# Interface changes in a minibinder against a Spirosoma pollinicola DUF3887 protein

The target is a DUF3887 domain-containing protein from Spirosoma pollinicola, or possibly one domain of it. Its site spans helices and neighboring strands, mixing hydrophobic and charged side chains.

Target sequence: MNHTTLFLIAGLLAHVAQAQTFRASATNSKLDSLAKLAQRFTNNNQPDSLYALMGDDFKKAISMNRVKQVLRGINKEAGEWISLESQAVTGGVAHYKAVFKLMSFNFYISQDKQGKIYTYLFKPL

Starting binder, 64 residues: SEEELEEFLKEELKPEHFGTSPELFEALEEALKKFEEEYGVSEEEIDANYFRYYMIFMKVEEEQ

This is the structural model for those sequences.
């Protein structure tokens, strides 16, 4: 094996690693963007806008009226949604600490193949 | 009452309940329907307190 062949192999491995890192970052960026939209619509009590982000499977399980009731309740009990603090991404589900003025929750969000919300959950810390 | 719901859910829910967000909301609706029927709670009371009942459900589900 000559020196020229070795350099070409090393260069290819570096490019693959950079491409893999970029794809992983872009995937996380999409979930972060979706989470920030969900935060905005939840915080501003915009259930119609939030429901429009939800996928067909999610809509089969929860009605628009139930989404309205969640947003009304969380706005009343927790106040302003101040921050999303990333905790983990496991199996395509992003986990955040959702900090509100009066309390905090575990918040989980994921997307389906169409990029719509599949998971949207608040759980006690 | 919220205490009645919590005790009802501890008996109604299985010891471990993993699922997706759609599955959890489906289970919640089923549980609330049974609670309404057994305790005579009105639909209006469920609707008005839905977030509180949702949080009790999530607490009990997690503890199982």
């Amino acid at each position: 094996m000559n020196h020229t062949t070795l350099f070409l192999i090393a260069g290819l491995l570096a490019h693959v690693a950079q491409a893999q890192t970029f794809r992983a970052s872009a995937t996380n960026s999409k979930l972060d963007s979706l989470a920030k939209l969900a935060q905005r619509f939840t915080n501003n009590n915009q259930p119609d806008s939030l429901y429009a982000l939800m996928g067909d499977d999610f809509k089969k399980a929860i009605s628009m009226n139930r989404v309205k009731q969640v947003l009304r309740g969380i706005n009343k009990e927790a106040g302003e949604w101040i921050s999303l603090e990333s905790q983990a991404v496991t199996g395509g589900v992003a986990h955040y600490k959702a900090v509100f003025k009066l309390m905090s929750f575990n918040f989980y969000i994921s997307q389906d193949k169409q990029g719509k919300i599949y998971t949207y959950l608040f759980k006690p810390l | 009452s919220e205490e009645e719901l919590e005790e009802f859910l501890k008996e109604e829910l299985k010891p471990e309940h993993f699922g997706t967000s759609p599955e959890l909301f489906e289970a919640l609706e089923e549980a609330l329907k049974k609670f309404e029927e057994e305790y005579g709670v009105s639909e209006e009371e469920i609707d008005a307190n839905y977030f509180r009942y949702y949080m009790i459900f999530m607490k009990v589900e997690e503890e199982q």

All structures and all gains or losses in binding are computed predictions, unconfirmed by measurement. Each trial changes the best binder so far, called the reference, and is compared with it.

## Helix 2 and helix 3 contacts

Trial 1 makes S21A/I46V. Binder S21 rests against target F58, T119 and L121 and hydrogen-bonds to the Y120 backbone; binder I46 grazes target R66. The pair is predicted to stabilize the complex and becomes the reference. A21 retains only the F58 and T119 contacts, while binder M55 gains target F122. Alanine's helix preference may outweigh the lost bond, although neither change is isolated.

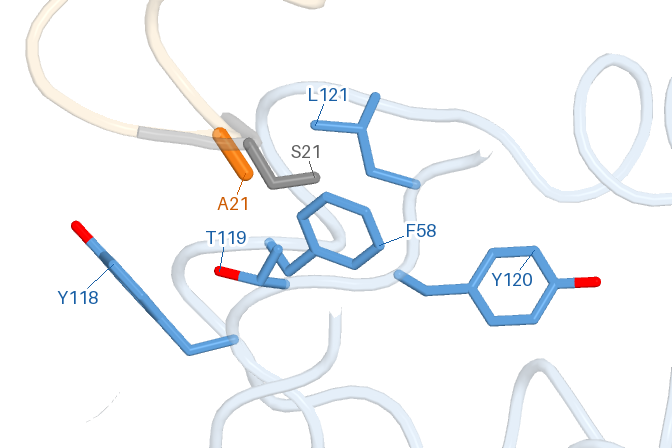
S21A near target F58 and Y118 to L121, with the old side chain gray, the new one orange and target residues blue. Throughout, dashed lines are the polar contacts of just the one model drawn; the text follows the consensus of the predictions, so the two can differ.

Trial 2, V46I/E61D, restores isoleucine near target R66 and shortens a glutamate salt-bridged to target K123. Predicted affinity is lower. D61 has no lasting contact, probably for lack of reach, though binder E62 now meets K123. The reversion may also contribute.

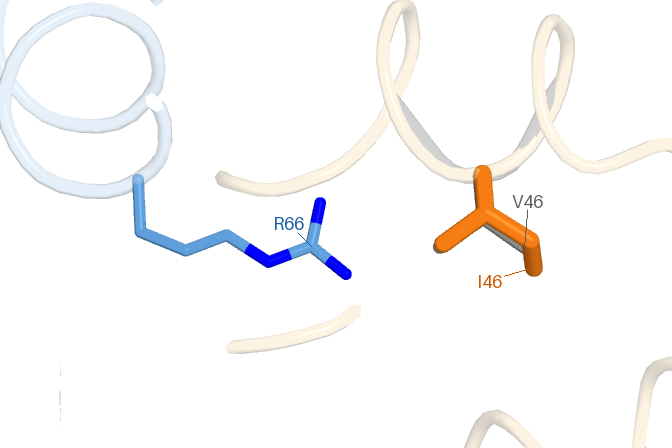
V46I beside target R66.

Trial 3 makes A21G/K59R, where the alanine touches target F58 and T119 and the lysine target P124. The binder is expected to attach about as firmly, and the reference stays. Both new residues make marginal contact, but binder T20 gains a backbone hydrogen bond to target T119, which may compensate.

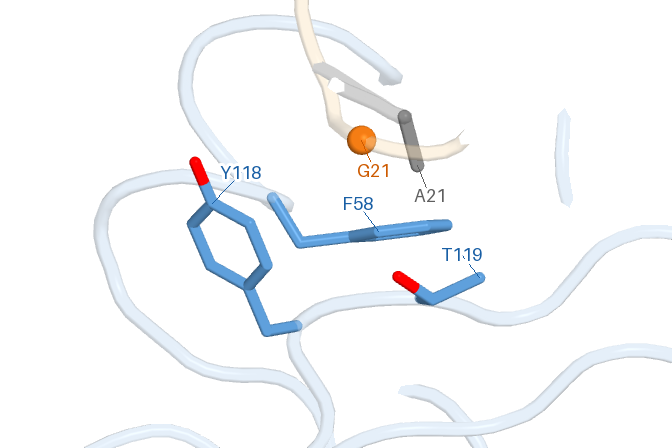
A21G with target F58, Y118 and T119.

Trial 4 makes Y39F/D47G/E62D. Binder Y39 has no steady partner, D47 pairs with target R66 and touches Q69, and binder E62 pairs with target K123. The modelled complex is destabilized. Both salt bridges disappear, a plausible cause, and glycine may also loosen helix 3.

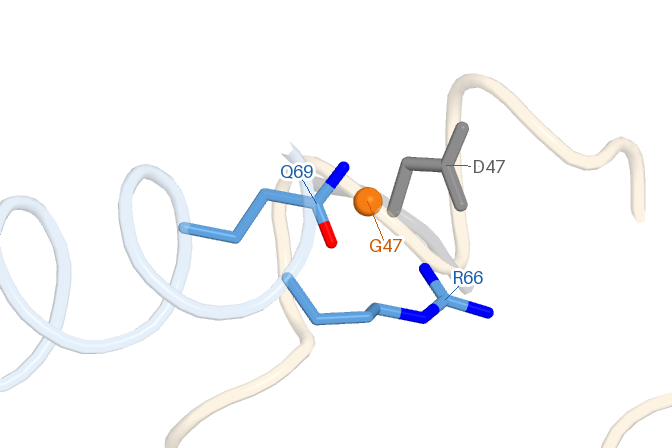
D47G with target R66 and Q69.

## The hydrophobic surface and its rim

Trial 5 makes F51Y/Y54V in helix 3. F51 sits against target V70, G73, I74, E77 and F105; binder Y54 contacts target L121 and F122, hydrogen-bonding to the latter's backbone. Computed affinity falls sharply. Y51 loses V70 and F105, and V54 only brushes V70. A hydroxyl may fit poorly in this largely nonpolar patch, but its effect cannot be separated from the smaller residue at 54.

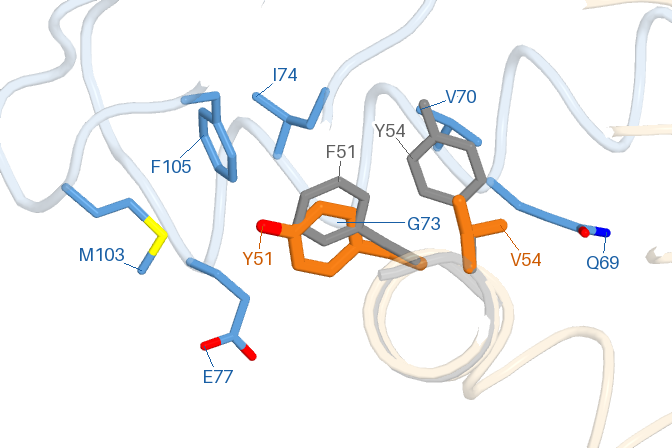
F51Y/Y54V among target V70, G73, I74, E77 and F105.

Trial 6, L24F/E29D, alters helix 2 residues that touch target L121 and salt-bridge to target R66, respectively. The binder is predicted to hold far less firmly. Both interactions survive, so they do not explain the result. Binder M55 and M58 lose contacts along target L121 to K123, suggesting that helix 3 shifts.

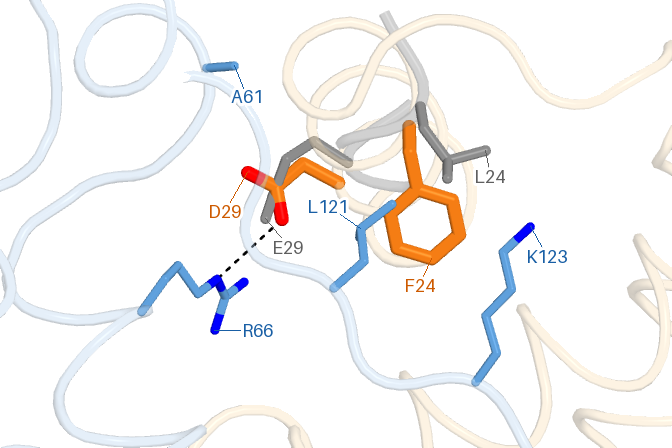
L24F/E29D with target A61, R66, L121 and K123.

Trial 7, P22Q/F51Q/Y54F, replaces the proline lying on target F58 and Y118 and both aromatic residues changed in trial 5. The combination greatly destabilizes the predicted complex. No reliable binding position emerges, so new contacts are unknown; putting polar glutamine against hydrophobic surfaces is a possible cause.

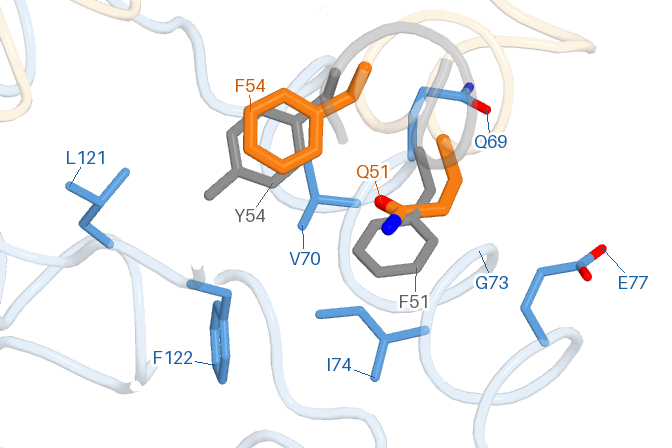
F51Q/Y54F with target V70, I74, L121 and F122.

Trial 8, A21Y/P22W, enlarges two residues that together cover target F58, Y118 and T119. Predicted affinity is much lower. Y21 hydrogen-bonds to the target Y120 backbone, but W22 contacts only target A61, and binder F25 loses target F58 and A61. The large rings probably disturb how helix 2 sits.

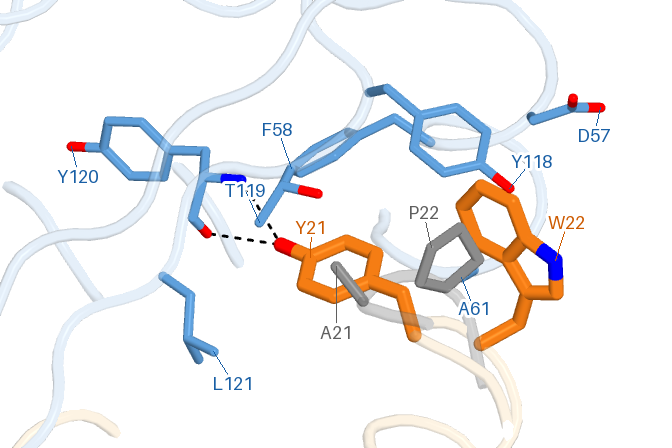
A21Y/P22W with target F58, A61 and Y118 to L121.

Trial 9 makes L32M/Y50L. Binder L32 grazes target R66, whereas Y50 lies across target R66, Q69 and V70. Attachment is expected to be far weaker. The variant cannot be placed with confidence; leucine may be unable to replace the broad face of tyrosine.

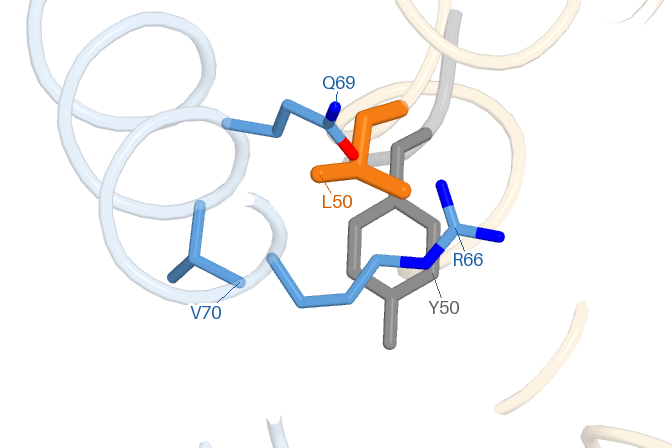
Y50L, laid onto the reference pose, with target R66, Q69 and V70.

## The loop and helix 2

Trial 10 makes E6L/T20I. Binder E6, in helix 1, has no stable target contact, and loop residue T20 touches target Y118. The modelled complex is strongly destabilized. Its geometry is uncertain, leaving no contacts to explain why.

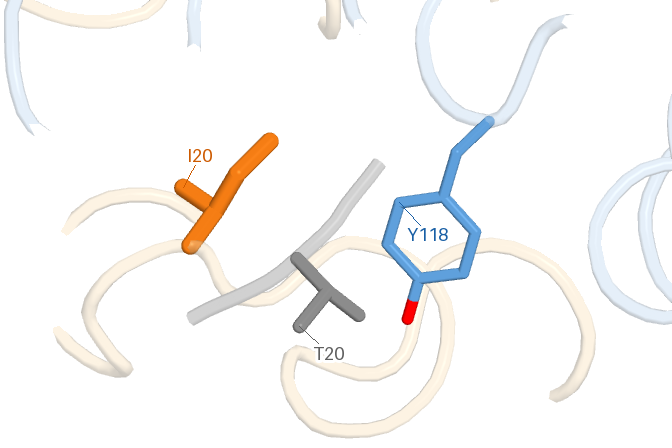
T20I, laid onto the reference pose, beside target Y118.

Trial 11 makes P15G/F25Y/Y54L. Binder P15 has no steady partner, F25 contacts target F58, A61, I62 and L121, and binder Y54 engages target L121 and F122. Predicted affinity is higher, and this variant becomes the reference. Y25 keeps the ring's contacts and adds a hydrogen bond to the target Y120 backbone. That bond may be the benefit, since L54 merely skims target V70 and binder E61 loses its salt bridge, but no change is tested alone.

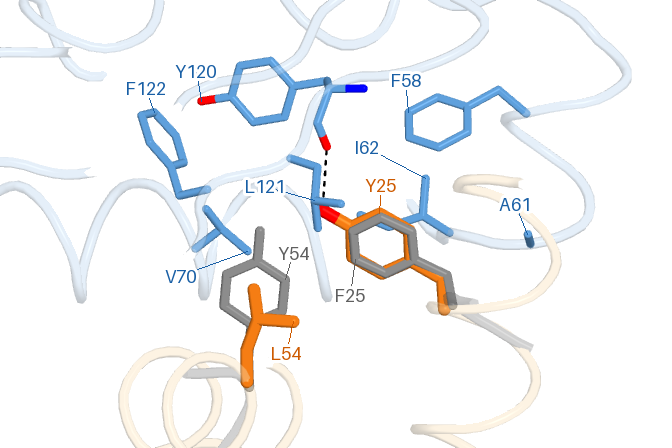
F25Y/Y54L with target F58, I62, V70, Y120 and F122.

Trial 12 makes T20Y/P22A/E29Q. In the new reference, T20 brushes target Y118, P22 rests on target F58 and Y118, and E29 pairs with target R66. The binder is predicted to attach much less firmly. Y20 and Q29 lack steady contacts and A22 makes only slight ones, so lost packing and lost charge pairing may both matter.

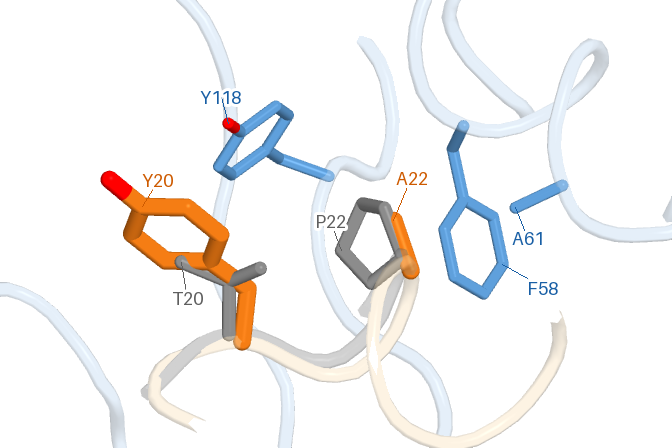
T20Y/P22A with target F58, A61 and Y118.

## Packing and charge across both helices

Trial 13, Y25V/Y50Q/M55Y, replaces the tyrosine bonded to target Y120, the tyrosine spanning target R66, Q69 and V70, and the methionine on target F105, F122 and P124. The computed complex is far less stable. No dependable arrangement is found, plausibly because both helices lose an aromatic anchor.

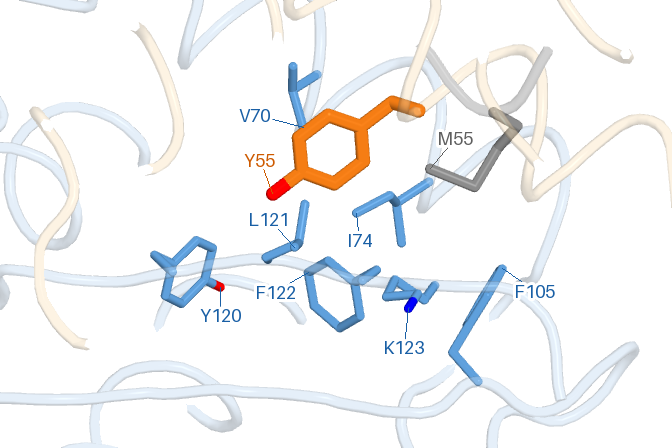
M55Y with target I74, F105, F122 and K123.

Trial 14, P22D/E29L, again changes the proline on target F58 and Y118 and the glutamate paired with target R66. Modelled affinity drops steeply. D22 hydrogen-bonds to Y118 but lies near target D57, and L29 cannot form a salt bridge. Repulsion between the aspartates probably compounds the lost attraction.

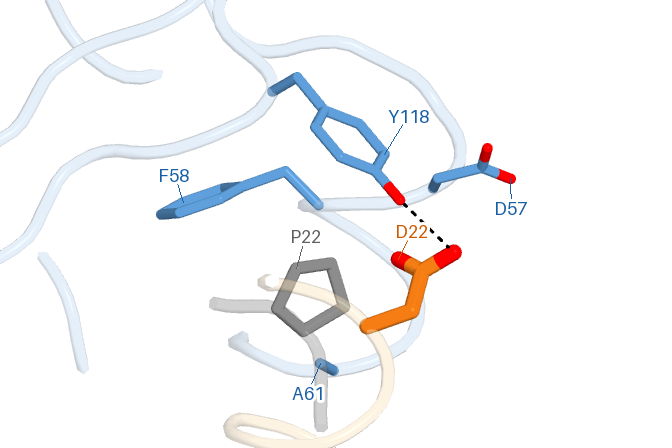
P22D with target D57, F58, A61 and Y118.

Trial 15 makes D47L/L54F. Binder D47 pairs with target R66, touches Q69 and has a backbone hydrogen bond with R72; binder L54 skims target V70. Much looser attachment is predicted. L47 lies against target N65, R66 and Q69, and F54 reaches target L121 and F122. The added packing apparently cannot replace the aspartate's polar interactions.

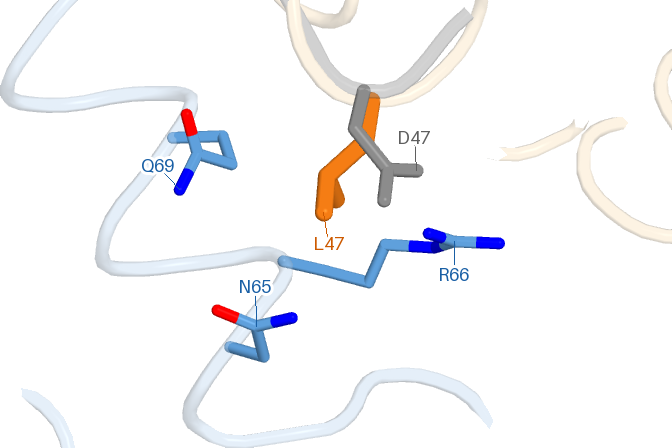
D47L with target N65, R66 and Q69.

Trial 16, F51Y/M55E, changes two residues that share target F105, the first also covering the helix from V70 to E77 and the second F122 and P124. The pair is predicted to destabilize the complex. Y51 again loses F105, E55 approaches target E77, and binder R52 loses its salt bridge to E77. Like-charge repulsion and reduced hydrophobic contact are likely causes.

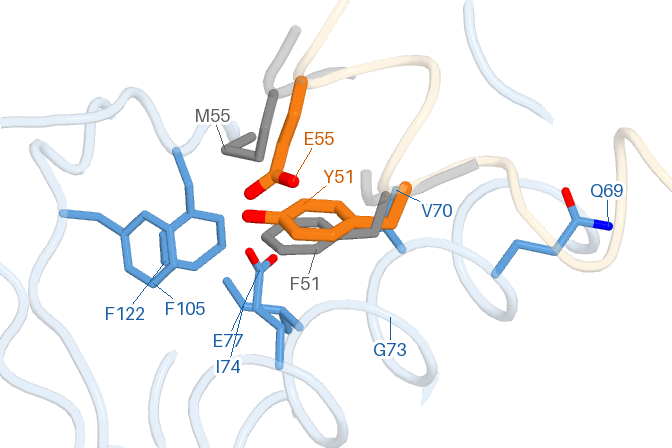
F51Y/M55E with target V70, I74, E77, F105 and F122.

Trial 17 makes T20V/Y25L/A48D. Binder T20 and A48 lightly touch target Y118 and R72, respectively, while Y25 sits on the target patch around F58 and bonds to Y120. Predicted affinity is far lower. L25 keeps the packing partners but not the hydrogen bond, and D48 has no lasting contact. Although V20 gains target V93, Y108, T119 and L121, losing the tyrosine may outweigh this.

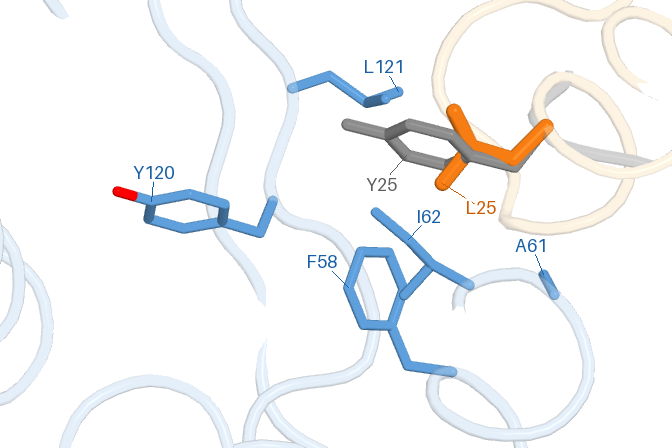
Y25L with target F58, A61, I62, Y120 and L121.

## The whole interface

The best design comes from trial 11. It carries P15G/S21A/F25Y/I46V/Y54L and is predicted to bind far better than the starting binder.

Final sequence: SEEELEEFLKEELKGEHFGTAPELYEALEEALKKFEEEYGVSEEEVDANYFRYLMIFMKVEEEQ

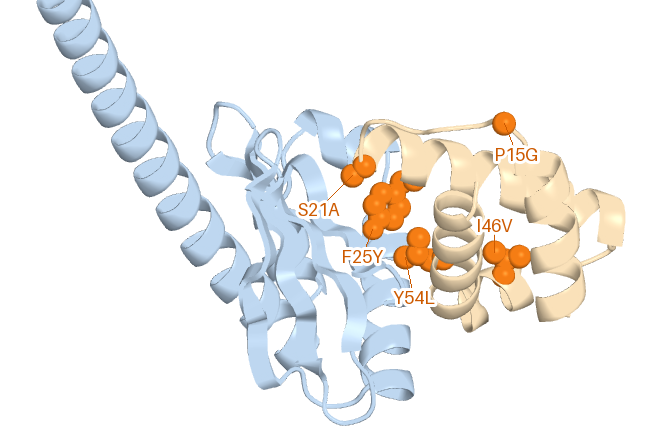
The final complex, with the target pale blue, the binder pale orange and side chains that differ from the start as orange spheres.

The predictions favor two helices with hydrophobic contacts flanked by complementary charges, although every positional preference is inferred from combined changes. On binder helix 2, they favor a small residue at 21, proline at 22 against target F58 and Y118, and tyrosine at 25, which both packs and reaches the target Y120 backbone. On helix 3, they favor tyrosine at 50, phenylalanine at 51 against target V70, I74 and F105, and methionine at 55; position 54 need not be aromatic. The favored charges are binder E29 and D47 facing target R66, binder R52 facing target E77, and a glutamate such as binder E62 within reach of target K123.

The predictions disfavor bulky rings at binder 21 and 22, polar groups at 51, loss of the rings at 25 and 50, uncharged replacements at 29 and 47, and acidic side chains beside target D57 or E77.